Biochemist: A lone tryptophan marks this site on the bacterial hydrogenase maturation factor HypB, the target of a 67-residue minibinder.

The target is: MRFEQSGVFALNFVSSPGSGKTQLLVRTISDLKDRFPISVIEGDQQTSNDAERIRATGVSALQINTGKGCHLDAHMVSRALAELTVAPSSLLFIENVGNLVCPAAFDLGEAHKVVVLSVTEGEDKPLKYPEMFAASDLMLLNKSDLLPHVEFDVGRCLANALKVNPDLQTLVVSARTGEGMAAFYAWIEARAARAAARSARAAAAK

The starting binder is: MKLKIFVVKFKNKSKEEAKEILREALKEEGVEEKDYEFVGLTIIVYNKEKDGSKDYKPKKIIQIYLQ

Predicted structure:
Amino acid sequence: MRFEQSGVFALNFVSSPGSGKTQLLVRTISDLKDRFPISVIEGDQQTSNDAERIRATGVSALQINTGKGCHLDAHMVSRALAELTVAPSSLLFIENVGNLVCPAAFDLGEAHKVVVLSVTEGEDKPLKYPEMFAASDLMLLNKSDLLPHVEFDVGRCLANALKVNPDLQTLVVSARTGEGMAAFYAWIEARAARAAARSARAAAAK
Amino acid sequence: MKLKIFVVKFKNKSKEEAKEILREALKEEGVEEKDYEFVGLTIIVYNKEKDGSKDYKPKKIIQIYLQ
């Protein structure tokens, strides 16, 4: 099942723990919710407050407890959709389990996989987890507000990611301060608009 | 010191055209080529050290957006 076919632009956010992925999603939702209908599916191995933090933004959100599983799969997402009302022409944000390995192999029907890494992690993570970066369309390097206070070589990190995936787009952002986030929103809007145009053309050709 | 991230939008420009425009702009600002690097569509401008060594902490980051 592809979400684009039902008019939904879906992003699958993947990361290791501690990347700031939930904070990033909360900020993204808060900045975009007045312009787009937004729904969220959040996966976690244990019950957590991530879905509650996302729900505090006012959008429709559902948590999937994956138990011992280290990833979401299409069956889990499909069942969650029966409990959500996902509007036509909306954004769906899927927050995957915080694991850089398992989720790489699973296509949930999303338009794009977005990998989130922070400057508090290692510059060599793209080389250590090449399957995830190869499967992703966008890398967000988060927590740029910490760069004056940590030892992290941004150029080397981005270069490592591009070695693994020369087509990968990379953006440096701070969910805490908002710096760099405007480029991410432009990326979402452009891709959502292209997906909507493809969907409209497909419907007209029938 | 607070890191600034700038977004520069180009309409109907190739990646190489956008890079060349930004190289010229950085030259006009007095930023030497040794003090910045392009990585994909990102430009990392570094602080200078008094002894000429490069400080790997960025002074600013410029992100190219192609329309």
């Amino acid at each position: 099942m592809r979400f684009e076919q039902s008019g939904v632009f879906a992003l699958n956010f993947v990361s290791s723990p501690g990347s700031g992925k939930t904070q990033l999603l909360v900020r993204t939702i808060s900045d975009l919710k007045d312009r787009f209908p937004i729904s969220v599916i959040e996966g976690d191995q244990q019950t957590s407050n991530d879905a509650e933090r996302i729900r505090a933004t006012g959008v429709s959100a559902l948590q999937i407890n994956t138990g011992k599983g280290c990833h979401l799969d299409a069956h889990m997402v499909s069942r969650a959709l029966a409990e959500l009302t996902v509007a036509p022409s909306s954004l769906l944000f899927i927050e995957n389990v915080g694991n850089l390995v398992c989720p790489a192999a699973f296509d949930l029907g999303e338009a794009h996989k977005v990998v989130v890494l922070s400057v508090t992690e290692g510059e060599d993570k793209p080389l250590k987890y090449p399957e995830m970066f190869a499967a992703s369309d966008l890398m967000l390097l988060n927590k740029s507000d910490l760069l004056p206070h940590v030892e992290f070589d941004v150029g080397r990190c981005l270069a490592n990611a591009l070695k693994v995936n020369p087509d990968l787009q990379t953006l440096v952002v701070s969910a805490r301060t908002g710096e760099g986030m405007a480029a991410f929103y432009a990326w979402i809007e452009a891709r959502a608009a292209r997906a909507a145009a493809r969907s409209a053309r497909a419907a007209a050709a029938k | 010191m607070k890191l600034k991230i700038f977004v520069v939008k180009f309409k109907n420009k190739s990646k190489e055209e956008a890079k060349e425009i930004l190289r010229e702009a950085l030259k006009e600002e007095g930023v030497e080529e040794k003090d910045y690097e392009f990585v994909g569509l990102t430009i990392i401008v570094y602080n200078k050290e008094k002894d000429g060594s490069k400080d790997y902490k960025p002074k600013k980051i410029i992100q190219i957006y192609l329309q």

How do they meet?

Structural biologist: Every structure and outcome here comes from computation rather than measurement. Binder Ile5, Ile61 and Gln63 gather around Val172 on a target strand. Binder Val39, Thr42 and Ile44 cover the target helix carrying Val154 and Leu158, while Val7 and Tyr65 rest on the helix carrying that tryptophan, Trp187.

Biochemist: What does Ile5Arg do in the binder's first strand?

Structural biologist: The mutant ranks worse than the start. Ile5 lies against target Val172, Glu179 and Gly180, with a backbone hydrogen bond to Glu179. With arginine, the binder has no reliable placement. Burying a charge beside Val172 probably costs more than nearby Glu179 can repay.

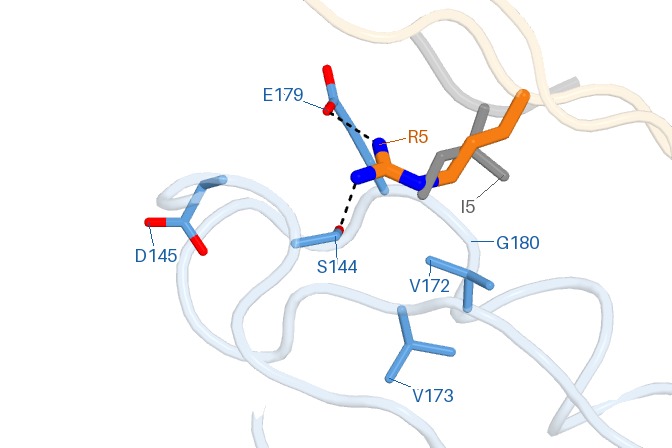
Ile5Arg near target Val172, Glu179 and Gly180, with the old side chain gray, the new one orange and target residues blue. The close-ups each come from a single predicted structure, whose polar contacts are dashed; a bond that most other predictions lack is treated as absent in the text.

Biochemist: And Leu3Phe, in the opening loop?

Structural biologist: It ranks about the same, so the start remains the current lead. Leucine touches target Leu147, and the larger ring also reaches Ser144 and Pro148, without evident benefit.

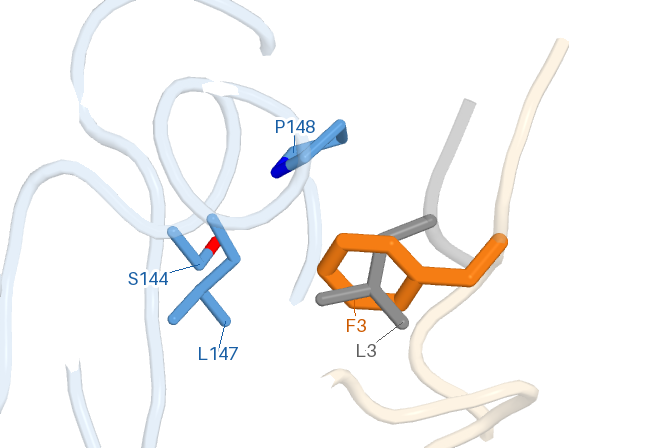
Leu3Phe beside target Ser144, Leu147 and Pro148.

Biochemist: What about Tyr65Ile, in the fourth strand?

Structural biologist: That comes out ahead in the prediction and becomes the current lead. Tyrosine rests on target Ala186, whereas isoleucine sits against Ala183. A compact hydrophobic side chain may fit this alanine-rich face better. Binder Lys57 also gains a hydrogen bond to the backbone of target Pro148.

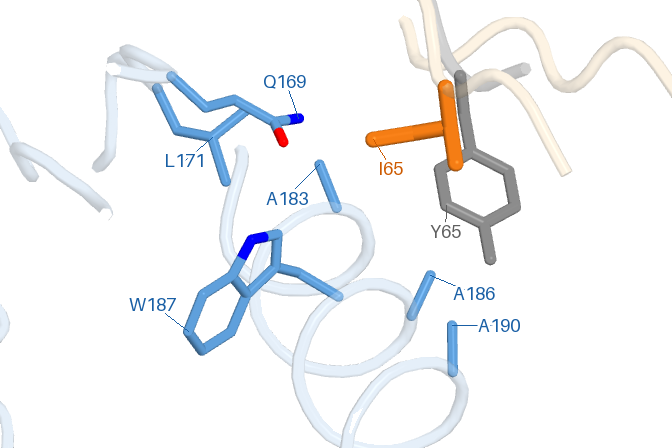
Tyr65Ile with target Ala183, Ala186 and Trp187.

Biochemist: Suppose that position changes again, with Ile65Thr?

Structural biologist: The mutant is predicted to bind more weakly, so isoleucine stays. Threonine loses target Ala183 and finds no lasting replacement, although binder Val39 picks up target Gly155. Both side chains are beta-branched, which suggests that isoleucine's extra nonpolar surface is what helps.

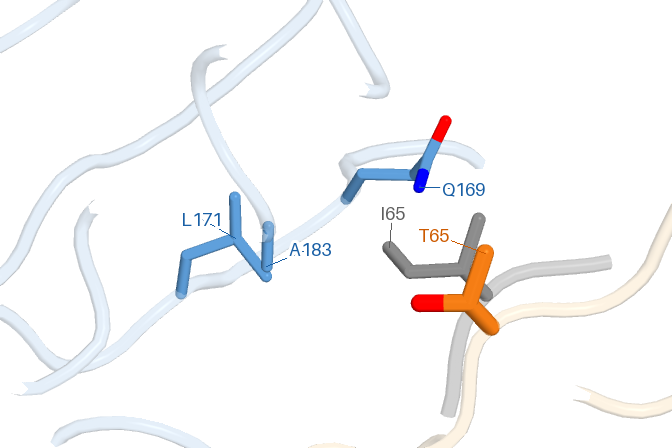
Ile65Thr near target Gln169, Leu171 and Ala183.

Biochemist: How does Ile5Val fare?

Structural biologist: It comes out behind the current lead. Valine keeps the backbone hydrogen bond to target Glu179 and still touches Gly180, but, one carbon shorter, it misses Val172. That loss seems to outweigh new contacts between binder Tyr56 and target Glu151 and Phe152.

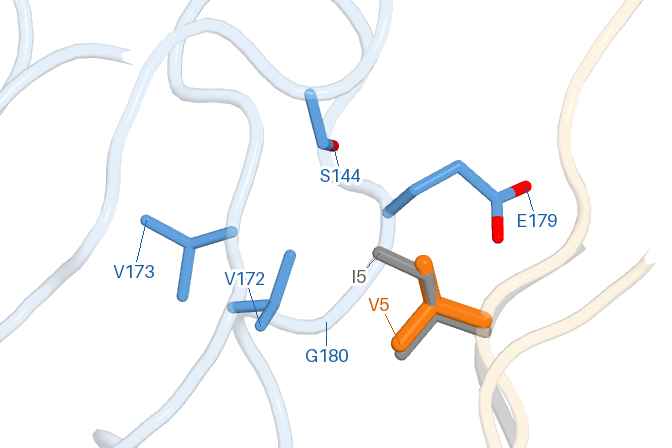
Ile5Val with target Val172, Glu179 and Gly180.

Biochemist: And Thr42Ile, in the third strand?

Structural biologist: It ranks worse and is dropped. Threonine lies against target Leu158, and isoleucine extends that packing to Thr170 and Leu171. The added contacts don't explain the result, though the missing hydroxyl might.

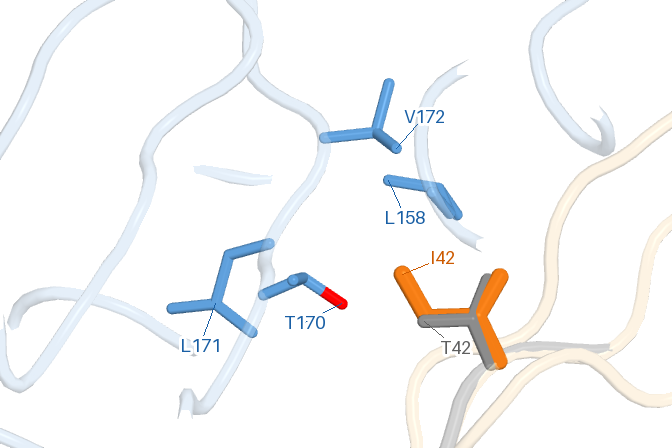
Thr42Ile beside target Leu158, Thr170 and Leu171.

Biochemist: What happens with Leu3Ala/Ile44Pro/Lys57Val?

Structural biologist: This mutant falls far behind, with no convincing bound arrangement. In the current lead, Leu3 only grazes the target, Ile44 covers target Val154, and Lys57 hydrogen-bonds to the target backbone at Leu147, Pro148 and Val150. Proline could disrupt the third strand, and valine's side chain cannot donate hydrogen bonds, but the mutations' effects can't be separated.

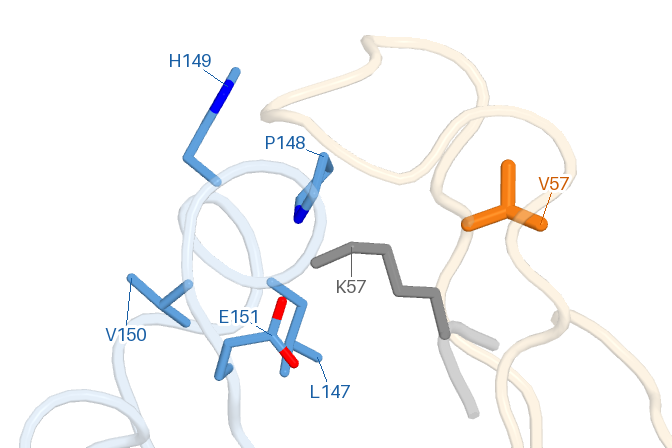
Lys57Val laid onto the earlier design's pose, near target Leu147, Pro148 and Val150.

Biochemist: And Leu3Gly/Val39Met/Tyr46Lys?

Structural biologist: It ranks better, and all three mutations carry forward. Gly3 makes a backbone hydrogen bond to target Glu179, which leucine only brushed. In the second strand, Met39 keeps valine's contacts with target Leu158 and Ala159 and adds Gly155. Loop residue Tyr46 skimmed that glycine, while Lys46 has no consistent partner.

Elsewhere, binder Met1 meets target Leu147, Lys9 meets Ala186, and Lys4 forms a backbone hydrogen bond to Glu179, while Lys57 loses its bond to Leu147. A more flexible loop and fuller helix coverage may both contribute.

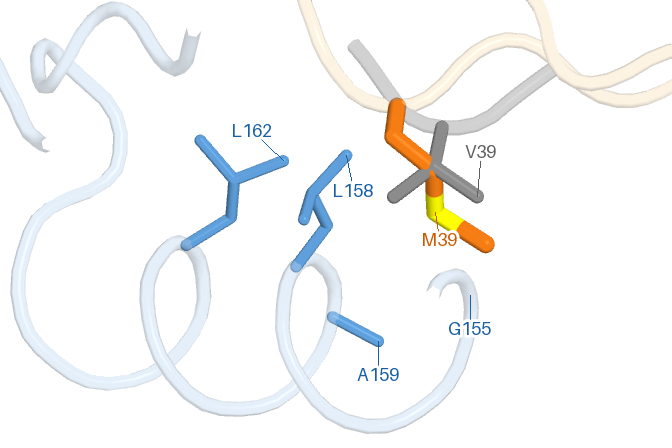
Val39Met with target Gly155, Leu158 and Ala159.

Biochemist: What does Thr42Glu/Lys57Val/Gln63Glu do?

Structural biologist: Predicted binding is far weaker, and no dependable complex emerges. In the current lead, Thr42 hydrogen-bonds to the side chain and backbone of target Thr170, and Lys57 leans on Leu147 and Pro148. Gln63 lies over target Leu171 and Val172, hydrogen-bonding to the latter's backbone. The glutamates plausibly bury charge where donors are needed, though no single mutation can be blamed.

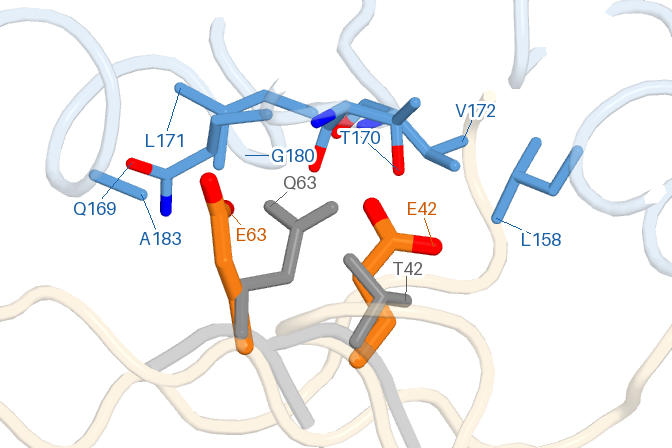
Gln63Glu and Thr42Glu laid onto the earlier design's pose, near target Leu158, Thr170 and Val172.

Biochemist: How about Met1Gly/Lys54Arg/Gln67Lys, all in loops?

Structural biologist: The mutant ranks far worse and cannot be placed with confidence. Met1 covers target Leu147, whereas Lys54 has no stable contact and Gln67 just skims target Ala190 and Arg194. Losing methionine's hydrophobic contact is a reasonable suspect, but it isn't isolated.

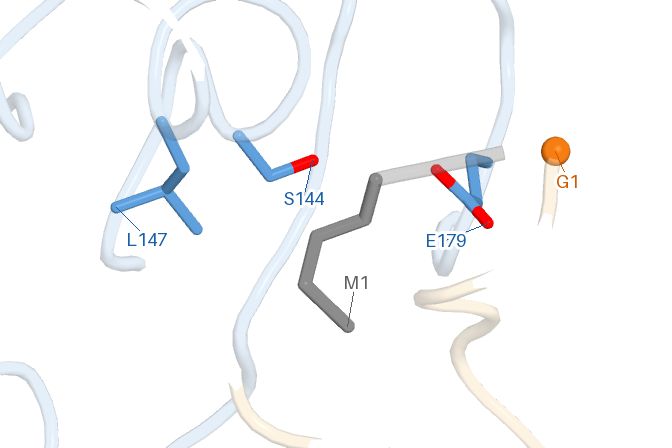
Met1Gly laid onto the earlier design's pose, near target Ser144, Leu147 and Glu179.

Biochemist: And Leu66Phe alone, in the fourth strand?

Structural biologist: It comes out far behind in the prediction, leaving the binding arrangement uncertain. Leu66 makes a backbone hydrogen bond to target Arg194, which phenylalanine could in principle keep, so the contacts don't account for this.

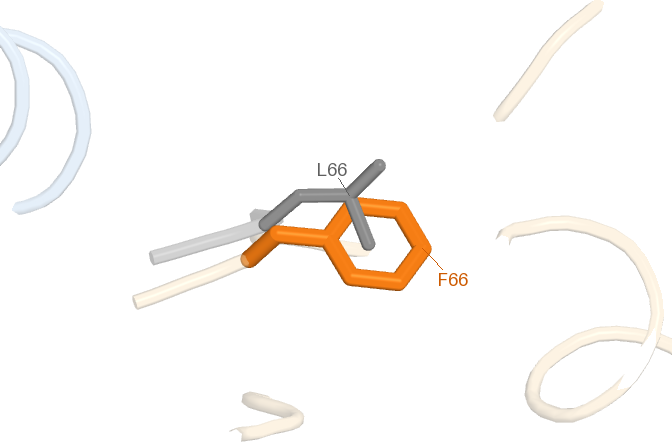
Leu66Phe, with no target residue close enough to be drawn.

Biochemist: What about Gly40Met, in the loop after the second strand?

Structural biologist: That ranks far worse. Glycine scarcely reaches target Leu162, and with methionine the binder finds no clear position. The loop may need a backbone shape that favors glycine, or it may lack room for a side chain.

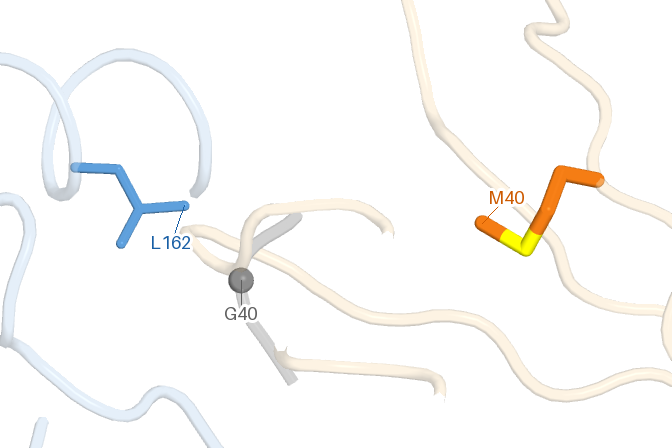
Gly40Met laid onto the earlier design's pose, beside target Leu162.

Biochemist: Back in the first strand, what does Ile5Met do?

Structural biologist: It is predicted to bind more tightly and becomes the current lead. Methionine keeps target Val172 and Glu179 but gives up Gly180, and binder Lys2 replaces Lys4 in making a backbone hydrogen bond to Glu179. Given the arginine and valine results, this position seems to favor a nonpolar chain that reaches Val172, perhaps best a flexible one.

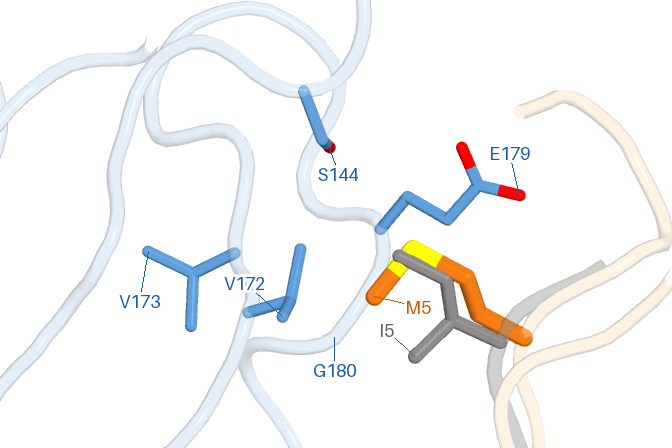
Ile5Met with target Val172, Glu179 and Gly180.

Biochemist: And Met5Ala/Ile61Lys/Leu66Tyr?

Structural biologist: The prediction puts it far behind, without a trustworthy pose. Met5 and Ile61 both press against target Val172, so shortening one and charging the other probably strips its hydrophobic cover. However, Leu66, with its backbone bond to target Arg194, already fares badly as phenylalanine, so tyrosine there could be enough.

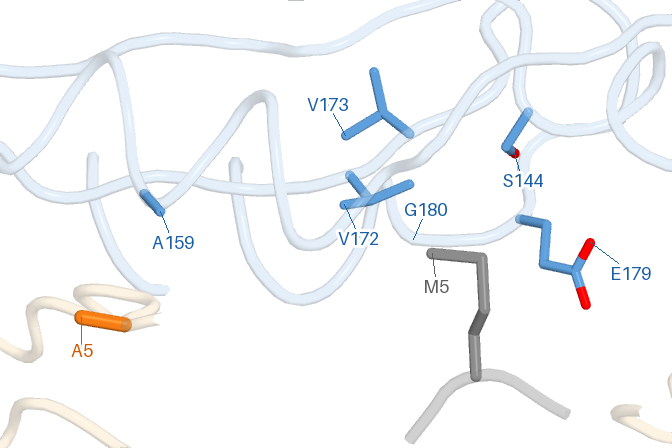
Met5Ala laid onto the earlier design's pose, near target Val172, Glu179 and Gly180.

Biochemist: How does Gln67Tyr fare at the binder's C-terminus?

Structural biologist: It comes out about level and isn't kept. Glutamine grazes target Ala190 and Arg194, while tyrosine rests on Ala190 and hydrogen-bonds to Glu189. Such contacts may be worth little at a mobile chain end.

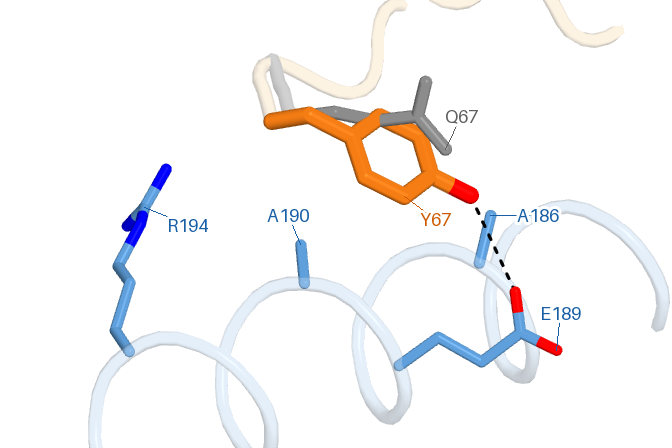
Gln67Tyr beside target Glu189, Ala190 and Arg194.

Biochemist: What about the loop mutation Lys57Val by itself?

Structural biologist: It ranks better and is carried forward. Lysine by now only leans on target Pro148, whereas valine covers both Leu147 and Pro148, a nonpolar patch that likely suits it. Binder Lys54 gains a salt bridge to target Asp153 and Tyr56 meets Glu151, though binder Pro58 leaves Val154. The earlier mutants containing Lys57Val therefore probably suffer from their other mutations, although their backgrounds differ.

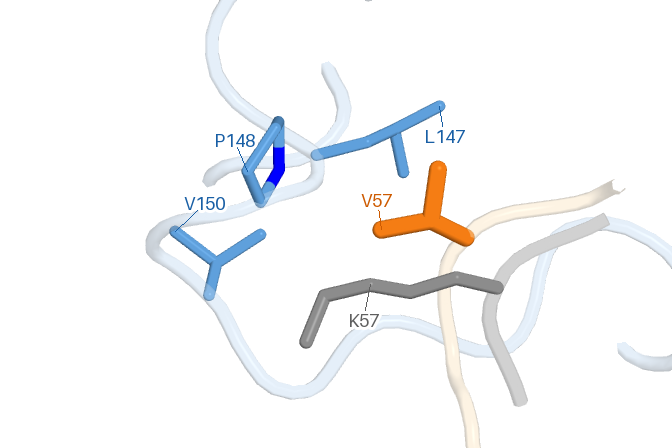
Lys57Val with target Leu147, Pro148 and Val150.

Biochemist: Which design is best overall?

Structural biologist: That one, Leu3Gly/Ile5Met/Val39Met/Tyr46Lys/Lys57Val/Tyr65Ile. It ranks far better than the start, and its interface is predicted with confidence.

Its sequence is: MKGKMFVVKFKNKSKEEAKEILREALKEEGVEEKDYEFMGLTIIVKNKEKDGSKDYVPKKIIQIILQ

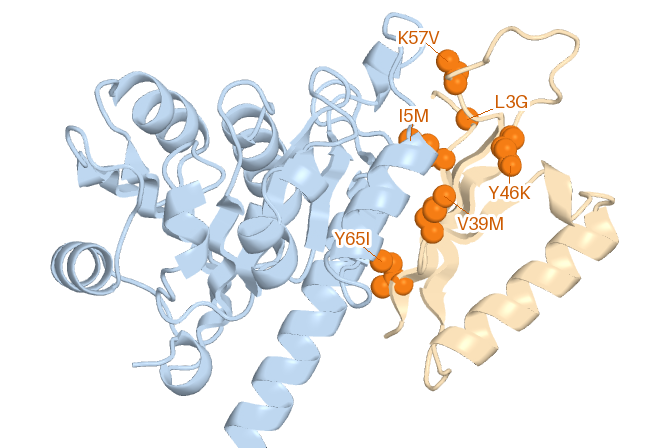
The final complex, with the target pale blue, the binder pale orange and side chains that differ from the start as orange spheres.

Biochemist: So what does this target want from a binder?

Structural biologist: The predictions favor well-fitted nonpolar side chains: binder Met5 and Ile61 on target Val172, Ile65 against Ala183, Ala186 and Trp187, and Met1 and Val57 around Leu147. Binder Met39 and Ile44 cover the target helix from Val154 to Ala159, though their individual worth is untested. Among these, neutral hydrogen-bonding side chains seem preferred, with binder Thr42 facing target Thr170 and Gln63 facing the Val172 backbone. Backbone hydrogen bonds to target Glu179 and Arg194 hold the binder's ends.

The predictions also favor keeping Gly40 and Leu66. They disfavor a short or charged residue at binder position 5, threonine at 65 and isoleucine at 42. Less certainly, they warn against charges at 42, 61 and 63 and proline at 44. Extra contacts from aromatic rings at 3 or 67 bring no predicted gain.